The target is the mannitol repressor MtlR from Psychromonas.

Target sequence: MTKFARLKFDIDIVETLSEAETPYDFFTASFDLFEDAVDILIQNVFRKDDYAVKYAVEPLLSRDGPLAHLPVRIKLLYGLGLLSQGSYQDIEKFIGLKEFVQSEGESIEFLSLALIERLNAIRAVAKILPPNLGDNQLEESSHYIVQMKLEQNRQVIKSSLILAITEIIKELHRDTPLS

Starting minibinder sequence: MTLKEIREWLKEGKGGFAVVRKDFLALFEAAEKVRKSPPPDKEKAVERLQKIVERLAENVAKLQ

Folding the sequences together gives this model.
């Protein structure tokens, strides 16, 4: 991947995820970004000009193939040694977060303790996410100050997640030994 | 990545799981057999390829 293509992809990640206002929208968009990043990895590793790739690998990974969906695709890459255990586990946990926020509907917010606890279980996120974001020490503050601090904390969580996702995708493409 | 490079990567086994790497390598070999087979033998070669695809998908789905 060229420097310009890498930079444009990183910018698209930031723009896409910054626009998500709810965890539901955020983790749905994150899933789509991981799908795109995994597709890029597969295309970089398995060149289409090889007969075996065109005849066997592409039908296997096609929309109608047995390994079409992201959760199974990352298992294949992990099983082949093309995806590190850390990256594999982080992406699986992001998939689980998408499922979690979808099952809870839009009632889950970025400051929800249930979400923050799950975020801290993701290795790439735990390295970046500040402690005590769900804990507010603004006693007796005005309503406007409290709302400003809550918005700031929501943006800190979103920014931390964007950085973690960007790092995971960078490692995904760096962990490929032949590109 | 060339076919030769992919095969060497899979044989070295520096990561992943041996059963998955072996199934994926068998997939490449079966695809070559389909390409090289004359018409009366292609149908059998395709059937063998399809069985390997099914086995690979099953072994991949079992990974934690």
């Amino acid at each position: 991947m060229t420097k310009f293509a890498r930079l444009k992809f990183d910018i698209d990640i930031v723009e896409t995820l910054s626009e998500a206002e709810t965890p539901y929208d955020f983790f749905t968009a994150s899933f789509d970004l991981f799908e795109d990043a995994v597709d890029i990895l597969i295309q970089n590793v398995f060149r289409k000009d090889d007969y075996a790739v065109k005849y066997a690998v592409e039908p296997l990974l096609s929309r109608d193939g047995p390994l079409a969906h992201l959760p199974v695709r990352i298992k294949l890459l992990y099983g082949l040694g093309l995806l590190s255990q850390g990256s594999y586990q982080d992406i699986e946990k992001f998939i689980g977060l998408k499922e979690f926020v979808q099952s809870e509907g839009e009632s889950i917010e970025f400051l929800s303790l249930a979400l923050i606890e799950r975020l801290n279980a993701i290795r790439a996120v735990a390295k970046i996410l500040p402690p005590n974001l769900g804990d507010n020490q603004l006693e007796e503050s005005s309503h406007y100050i409290v709302q400003m601090k809550l918005e700031q904390n929501r943006q800190v969580i979103k920014s931390s997640l964007i950085l973690a996702i960007t790092e995971i995708i960078k490692e995904l493409h760096r962990d490929t030994p032949l590109s | 990545m060339t076919l030769k490079e992919i095969r060497e990567w899979l044989k070295e086994g520096k990561g992943g799981f041996a059963v998955v790497r072996k199934d994926f390598l068998a997939l490449f070999e079966a695809a070559e057999k389909v390409r090289k087979s004359p018409p009366p033998d292609k149908e059998k070669a395709v059937e063998r390829l399809q069985k390997i695809v099914e086995r690979l998908a099953e072994n991949v789905a079992k990974l934690q």

None of the binders described here has been made or assayed, and all structures and binding effects are computed predictions.

In round 1, Gly16Ala/Ala31Val gives lower predicted binding than the starting design, which serves as the reference. Binder Gly16 lies in a loop that grazes target residues Tyr78 to Gly81, and Ala31, in binder helix 2, packs against target Ala52. The variant cannot be placed on the target with confidence, so its contacts are unknown. Both substitutions add bulk where room may be limited, but their effects cannot be separated, and neither is kept.

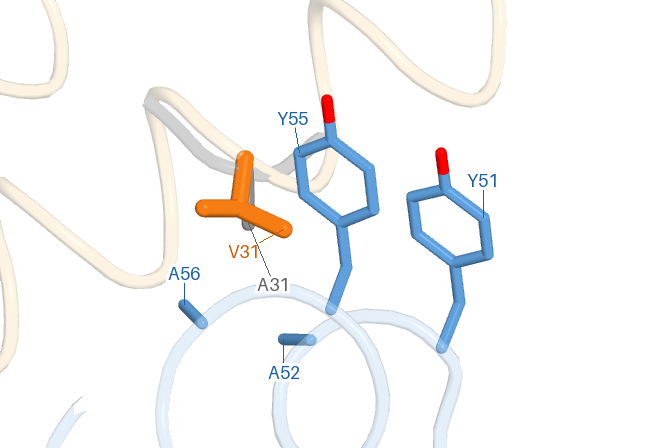
Ala31Val overlaid on the earlier pose near target Tyr51, Ala52, Tyr55 and Ala56, with the old side chain gray, the new one orange and target residues blue. These views use one predicted model apiece and draw its polar contacts as dashes; the text follows the consensus of the predictions, so the two can differ.

Round 2 introduces Leu49Phe, and the modelled hold on the target loosens. In the reference, Leu49 of binder helix 3 rests against target Tyr55, whereas the variant yields no reliable binding arrangement. Phenylalanine is also hydrophobic, but its larger, rigid ring may fit this site less well. Leu49 is retained.

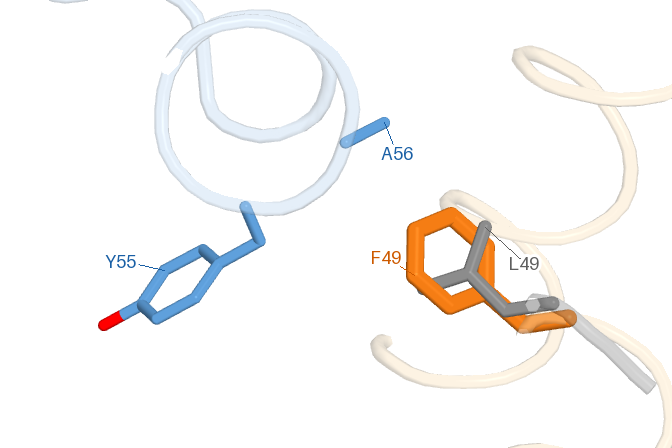
Leu49Phe with target Tyr55 and Ala56.

In round 3, the predicted affinity of the Arg35Lys variant is about the same as that of the reference. Either side chain at this helix 2 position packs against target Tyr51, and both offer a long aliphatic stem with a positive tip, which probably explains the tolerance. Elsewhere, binder Met1 gains a backbone hydrogen bond with target Asn44 and binder Phe17 reaches target Lys75, while binder Phe28 loses contact with target Val57. The reference is unchanged.

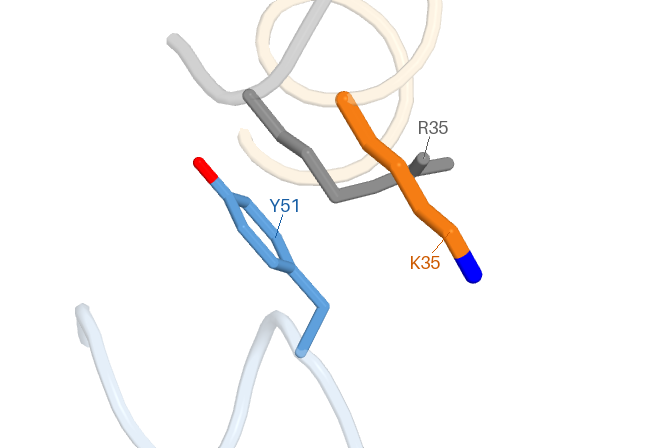
Arg35Lys with target Tyr51.

The round 4 variant, Gly15Leu, is predicted to bind less strongly than the reference. Binder Gly15 sits in the loop after helix 1, only brushing target Leu80 and Gly81, and with leucine no dependable pose is found. The loop may need the small size or backbone freedom of glycine more than an added hydrophobic group. Gly15 stays.

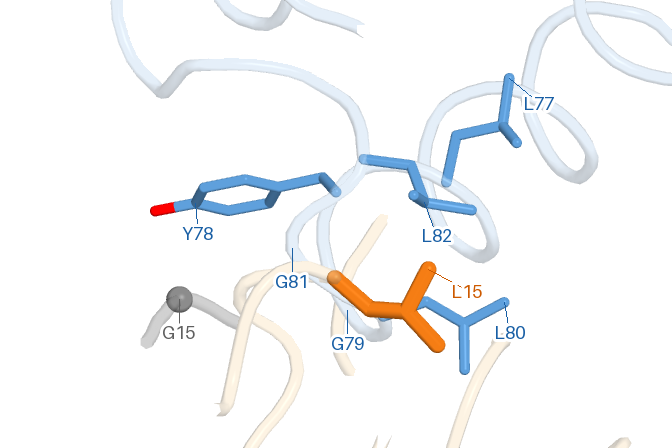
Gly15Leu overlaid on the earlier pose beside target residues Leu77 to Leu82.

Round 5 tests Arg21His/Leu63Lys, and computed affinity goes down. In the reference, Arg21 of binder helix 2 lies against target Leu80, while Leu63, near the binder's C terminus, packs on target Lys75 and hydrogen-bonds to it through the backbone. The variant's placement is uncertain. Histidine lacks the reach of arginine, and the new lysine would bring a positive charge near target Lys75, so either could be responsible. Both are discarded.

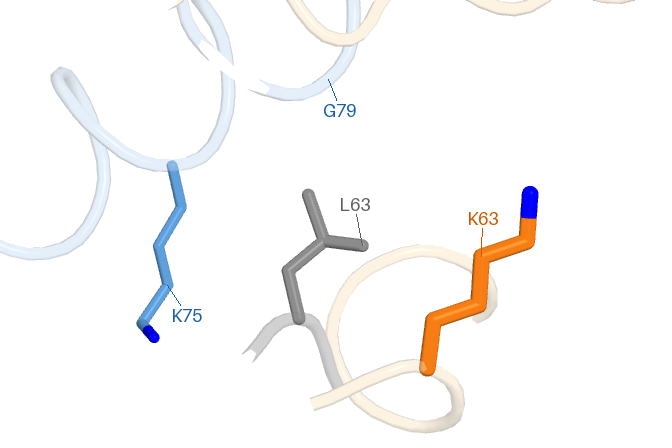
Leu63Lys overlaid on the earlier pose near target Lys75 and Gly79.

For Ile6Leu/Ala57Val, in round 6, predicted binding is much higher. Ile6, in binder helix 1, contacts target Phe46, and leucine covers both Val45 and Phe46. Ala57, in binder helix 3, contacts target Pro66, and valine extends to target Leu67 as well, although binder Val60 loses its own contact with that residue. Each substitution plausibly improves the fit to a nonpolar patch, but neither is tested alone, so the gain belongs to the pair. This variant becomes the reference.

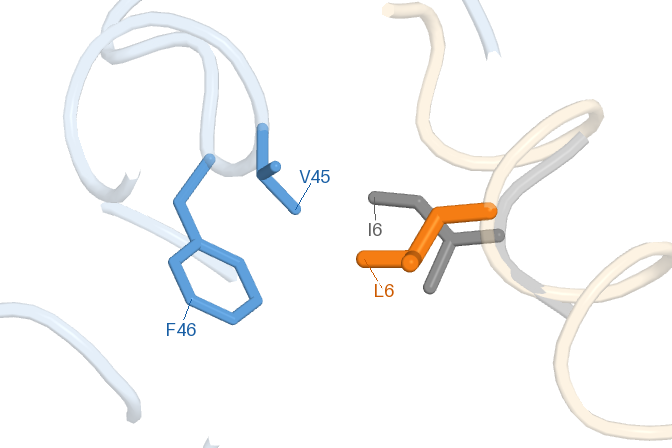
Ile6Leu with target Val45 and Phe46.

Round 7 makes the substitution Gly16Pro, and the modelled grip becomes far looser. Where binder Gly16 skims target residues Tyr78 to Gly81, proline touches only Tyr78, and lightly. The adjacent binder Phe17 also loses its backbone hydrogen bond with target Gly79. Proline restricts the backbone, and probably prevents the loop from adopting the shape that this bond requires. Gly16 is kept.

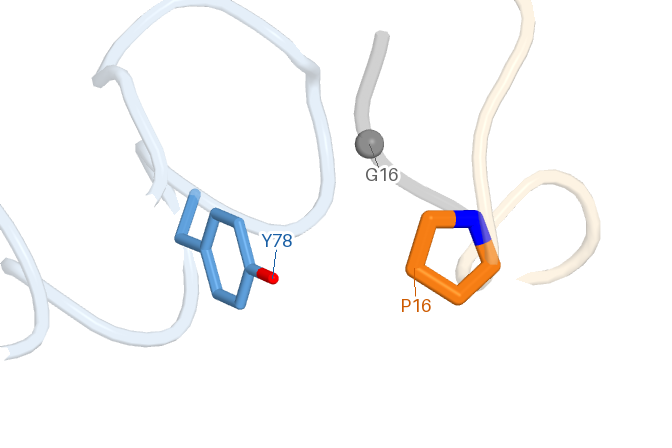
Gly16Pro near target Tyr78, with the old binder overlaid on the new pose.

In round 8, the computed affinity of the Ala31Met/Arg35Lys variant decreases sharply. Binder Met31 still packs on target Ala52, but binder Lys35 has no stable contact in place of the arginine's with target Tyr51. Other parts of the interface rearrange. Binder Gly16 gains a backbone hydrogen bond with target Tyr78, and binder Phe17 meets target Lys75 and Tyr88 but loses its bond with Gly79. Binder Trp9 and Arg21 come away from target Leu82 and Leu80, respectively.

Because Arg35Lys alone has little effect on the starting design, the bulky methionine is the likelier cause, perhaps by displacing helix 2. Neither substitution is adopted.

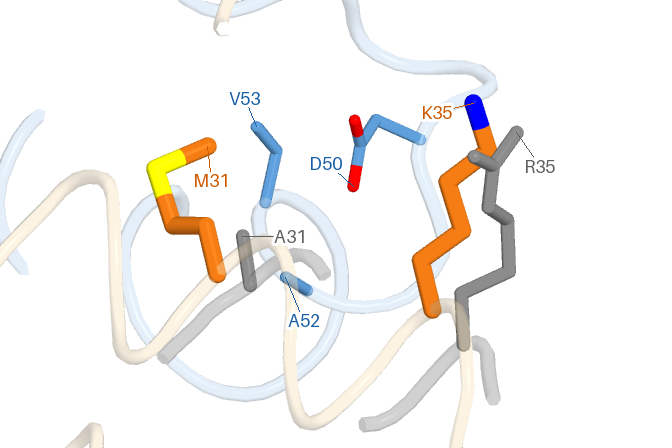
Ala31Met/Arg35Lys near target Asp50, Ala52 and Val53, with the old binder overlaid on the new pose.

The round 9 variant, Leu63Val, is expected to bind more strongly than the reference. In the current reference, binder Leu63 contributes only its backbone hydrogen bond to target Lys75. Valine preserves that bond and packs against target Lys75 and Tyr78, suggesting that a compact branched group sits well between the lysine stem and the aromatic ring. Binder Trp9 also gains contact with target Leu178, while binder Val57 loses target Leu67. The new reference is Ile6Leu/Ala57Val/Leu63Val.

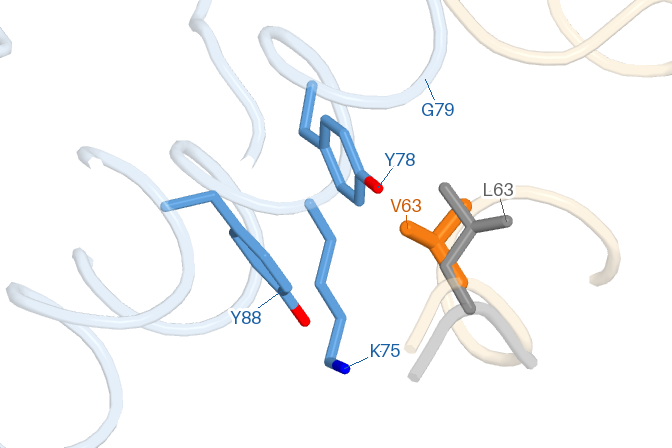
Leu63Val with target Lys75, Tyr78, Gly79 and Tyr88.

Round 10 tests Leu6Asp, and predicted affinity falls steeply. The aspartate gives up the leucine's packing on target Val45 and Phe46, instead forming a salt bridge with target Lys48 and touching target Leu178. Binder Met1 loses its backbone hydrogen bond with target Asn44 and its contact with target Val45, and binder Trp9 no longer hydrogen-bonds to the backbone of target Leu80. The ion pair apparently cannot make up for the lost nonpolar packing and hydrogen bonds. Leu6 is retained.

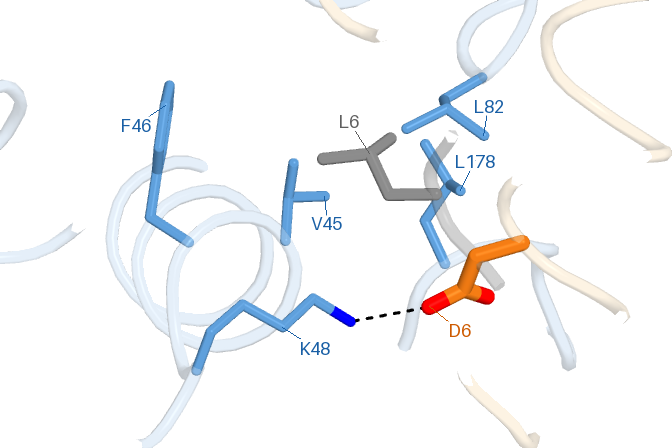
Leu6Asp with target Val45, Phe46, Lys48, Leu82 and Leu178.

For Leu6Glu, in round 11, predicted binding is much lower. The binder shifts on the target, and the glutamate finds no lasting partner in place of target Val45 and Phe46. Binder Met1 and Trp9 lose the same interactions as in round 10. The two acidic variants together suggest that position 6 is a hydrophobic anchor that helps hold neighboring contacts in place. The reference stands.

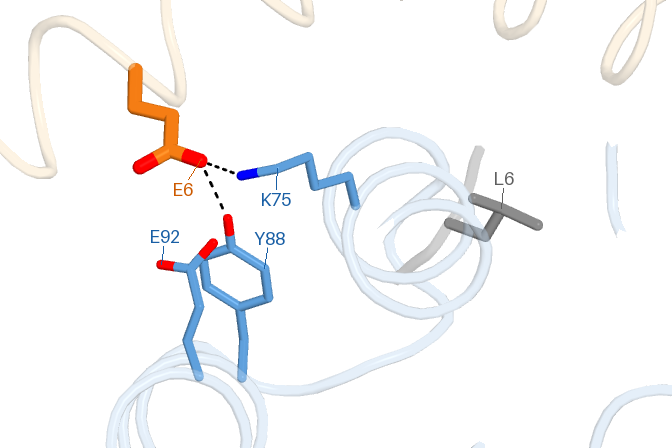
Leu6Glu with target Lys75, Tyr88 and Glu92, with the old binder overlaid on the new pose.

Round 12 introduces Gln64Met, and the computed hold on the target weakens. The binder's C-terminal glutamine makes only glancing contact with target Lys75, Tyr78 and Tyr88, and methionine is similarly peripheral near target Tyr78, Tyr88 and Glu92. These contacts do not explain the loss, although a polar residue may suit a largely exposed chain end. Gln64 remains.

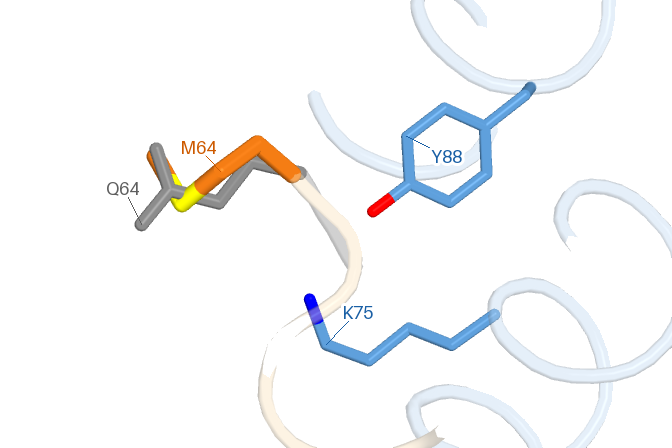
Gln64Met with target Lys75 and Tyr88.

In round 13, the modelled affinity of the Arg21Thr variant decreases greatly. Binder Arg21 packs against target Leu80, whereas threonine scarcely reaches target Gly79 and Leu80. Binder Met1 also loses its backbone hydrogen bond with target Asn44. The long aliphatic stem of arginine probably supplies cover that a short side chain cannot, a reading consistent with the histidine-containing variant of round 5. Arg21 is kept.

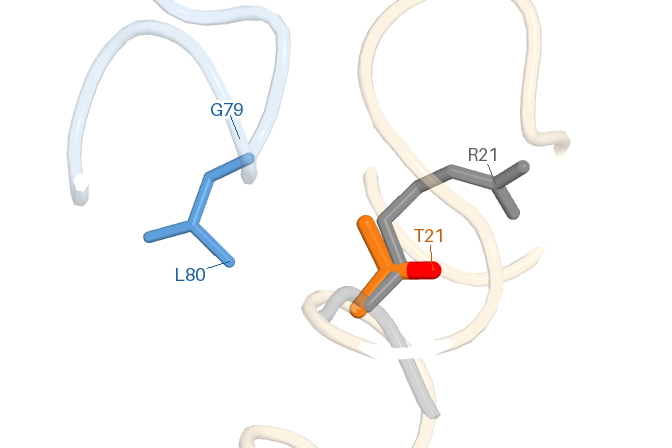
Arg21Thr with target Gly79 and Leu80.

The round 14 variant, Ala61Gly, is predicted to bind more strongly than the reference. Both residues, late in binder helix 3, are only marginally in contact with target Lys75, so local contacts do not account for the gain. The differences lie elsewhere: binder Met1 trades its backbone hydrogen bond with target Asn44 for one to target Lys48, binder Leu3 packs on that lysine, and binder Phe28 gains target Val53, while binder Leu10 leaves target Leu80. Glycine usually destabilizes a helix, but near the end of this one it may let the binder settle differently. Ala61Gly is carried into the reference.

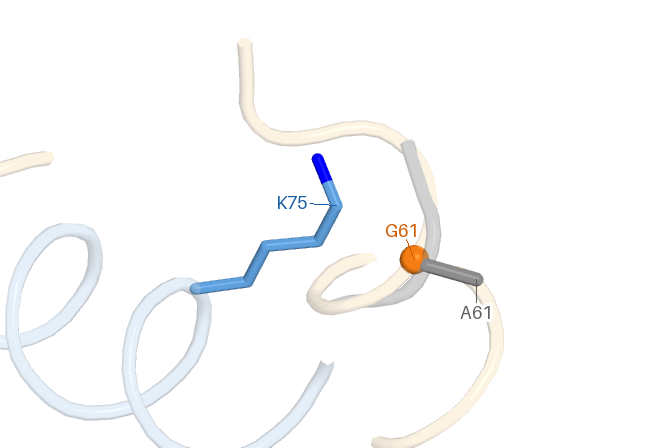
Ala61Gly with target Lys75.

Round 15 tests Val20His, and computed affinity drops markedly. Val20, in binder helix 2, packs against target Gly79 and Leu80, and the histidine variant has no trustworthy pose. A target glycine allows close approach to the backbone, which probably suits a small nonpolar side chain better than a larger, polar ring. Val20 stays.

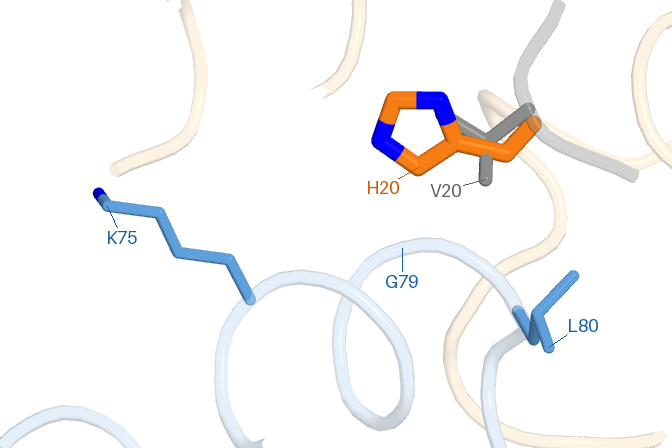
Val20His overlaid on the earlier pose near target Lys75, Gly79 and Leu80.

For Thr2Asn/Arg35Glu, in round 16, predicted binding is lower. Thr2, at the binder's N terminus, lightly touches target Lys48, while asparagine makes no persistent contact. Binder Glu35 packs on target Tyr51, as the arginine does. The interactions gained in round 14, of binder Met1 and Leu3 with target Lys48 and of binder Phe28 with target Val53, disappear, and binder Leu10 returns to target Leu80. Either a disturbed N terminus or the charge reversal could contribute, and neither substitution is kept.

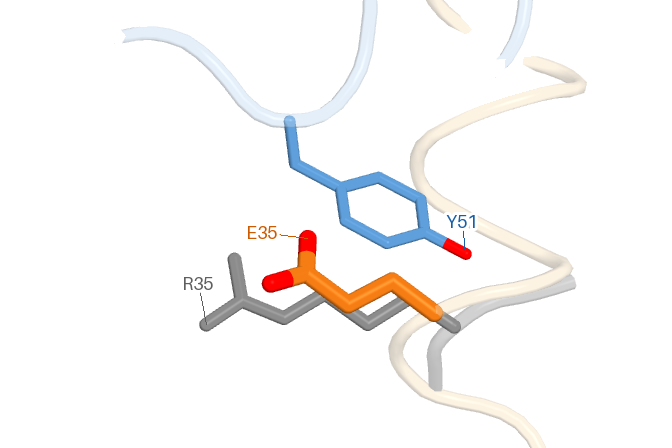
Arg35Glu with target Tyr51.

Round 17 combines Arg35Glu/Leu49Phe, and the modelled hold becomes far looser. Binder Glu35 maintains the contact with target Tyr51, but binder Phe49 packs on target Ala56 rather than Tyr55. Binder Met1 and Leu3 lose their interactions with target Lys48, and binder Leu6 loses target Val45. Binder Met1 regains its bond with target Asn44, and binder Leu10 its contact with target Leu80. Leu49Phe is already unfavorable alone in round 2 and probably contributes here, whereas the effect of Arg35Glu is never isolated. The reference is unchanged.

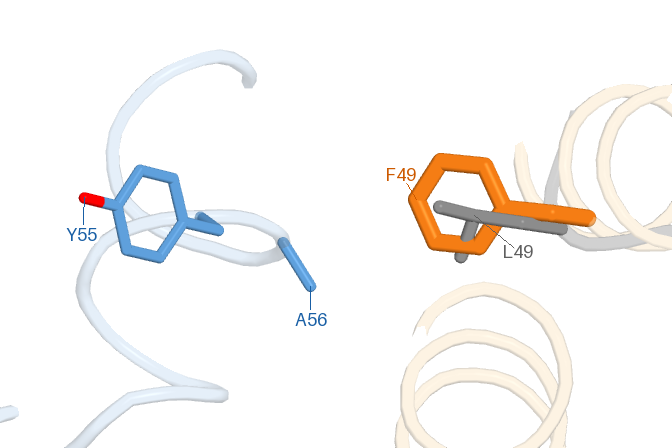
Leu49Phe with target Tyr55 and Ala56.

The best design overall is Ile6Leu/Ala57Val/Ala61Gly/Leu63Val. It has a confidently modelled interface and is predicted to bind far better than the starting design.

Final sequence: MTLKELREWLKEGKGGFAVVRKDFLALFEAAEKVRKSPPPDKEKAVERLQKIVERLVENVGKVQ

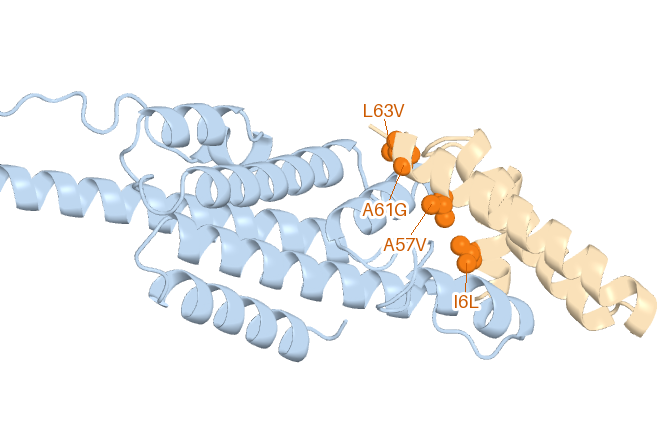
The whole final complex, with the target pale blue, the binder pale orange and side chains that differ from the start shown as orange spheres.

For this target, the predictions favor a largely nonpolar binding face with closely matched side-chain sizes. Binder position 6 calls for a hydrophobic residue such as leucine against target Val45 and Phe46. Around target Tyr78 to Leu82, the favored arrangement has glycines at binder positions 15 and 16, a compact valine at 20 and a long arginine at 21, with binder Trp9 and Phe17 hydrogen-bonding to the target backbone. Binder Phe24, Leu27 and Phe28, which are not varied, cover the hydrophobic surface that includes target Phe46, Ala52, Val53, Ala56, Val57, Leu76 and Leu80.

The models also favor a small residue at binder position 31 facing target Ala52, a long side chain such as arginine at 35 along target Tyr51, and leucine at 49 against target Tyr55. Toward the binder's C terminus, valines at 57, 60 and 63 meet target Pro66, Lys75, Leu76 and Tyr78, with glycine preferred at 61 and glutamine at 64. The predictions argue against an acid at position 6, even one that forms a salt bridge, and against bulk or rigidity in the glycine loop, histidine at 20, a short side chain at 21, phenylalanine at 49 and, less certainly, added bulk at 31.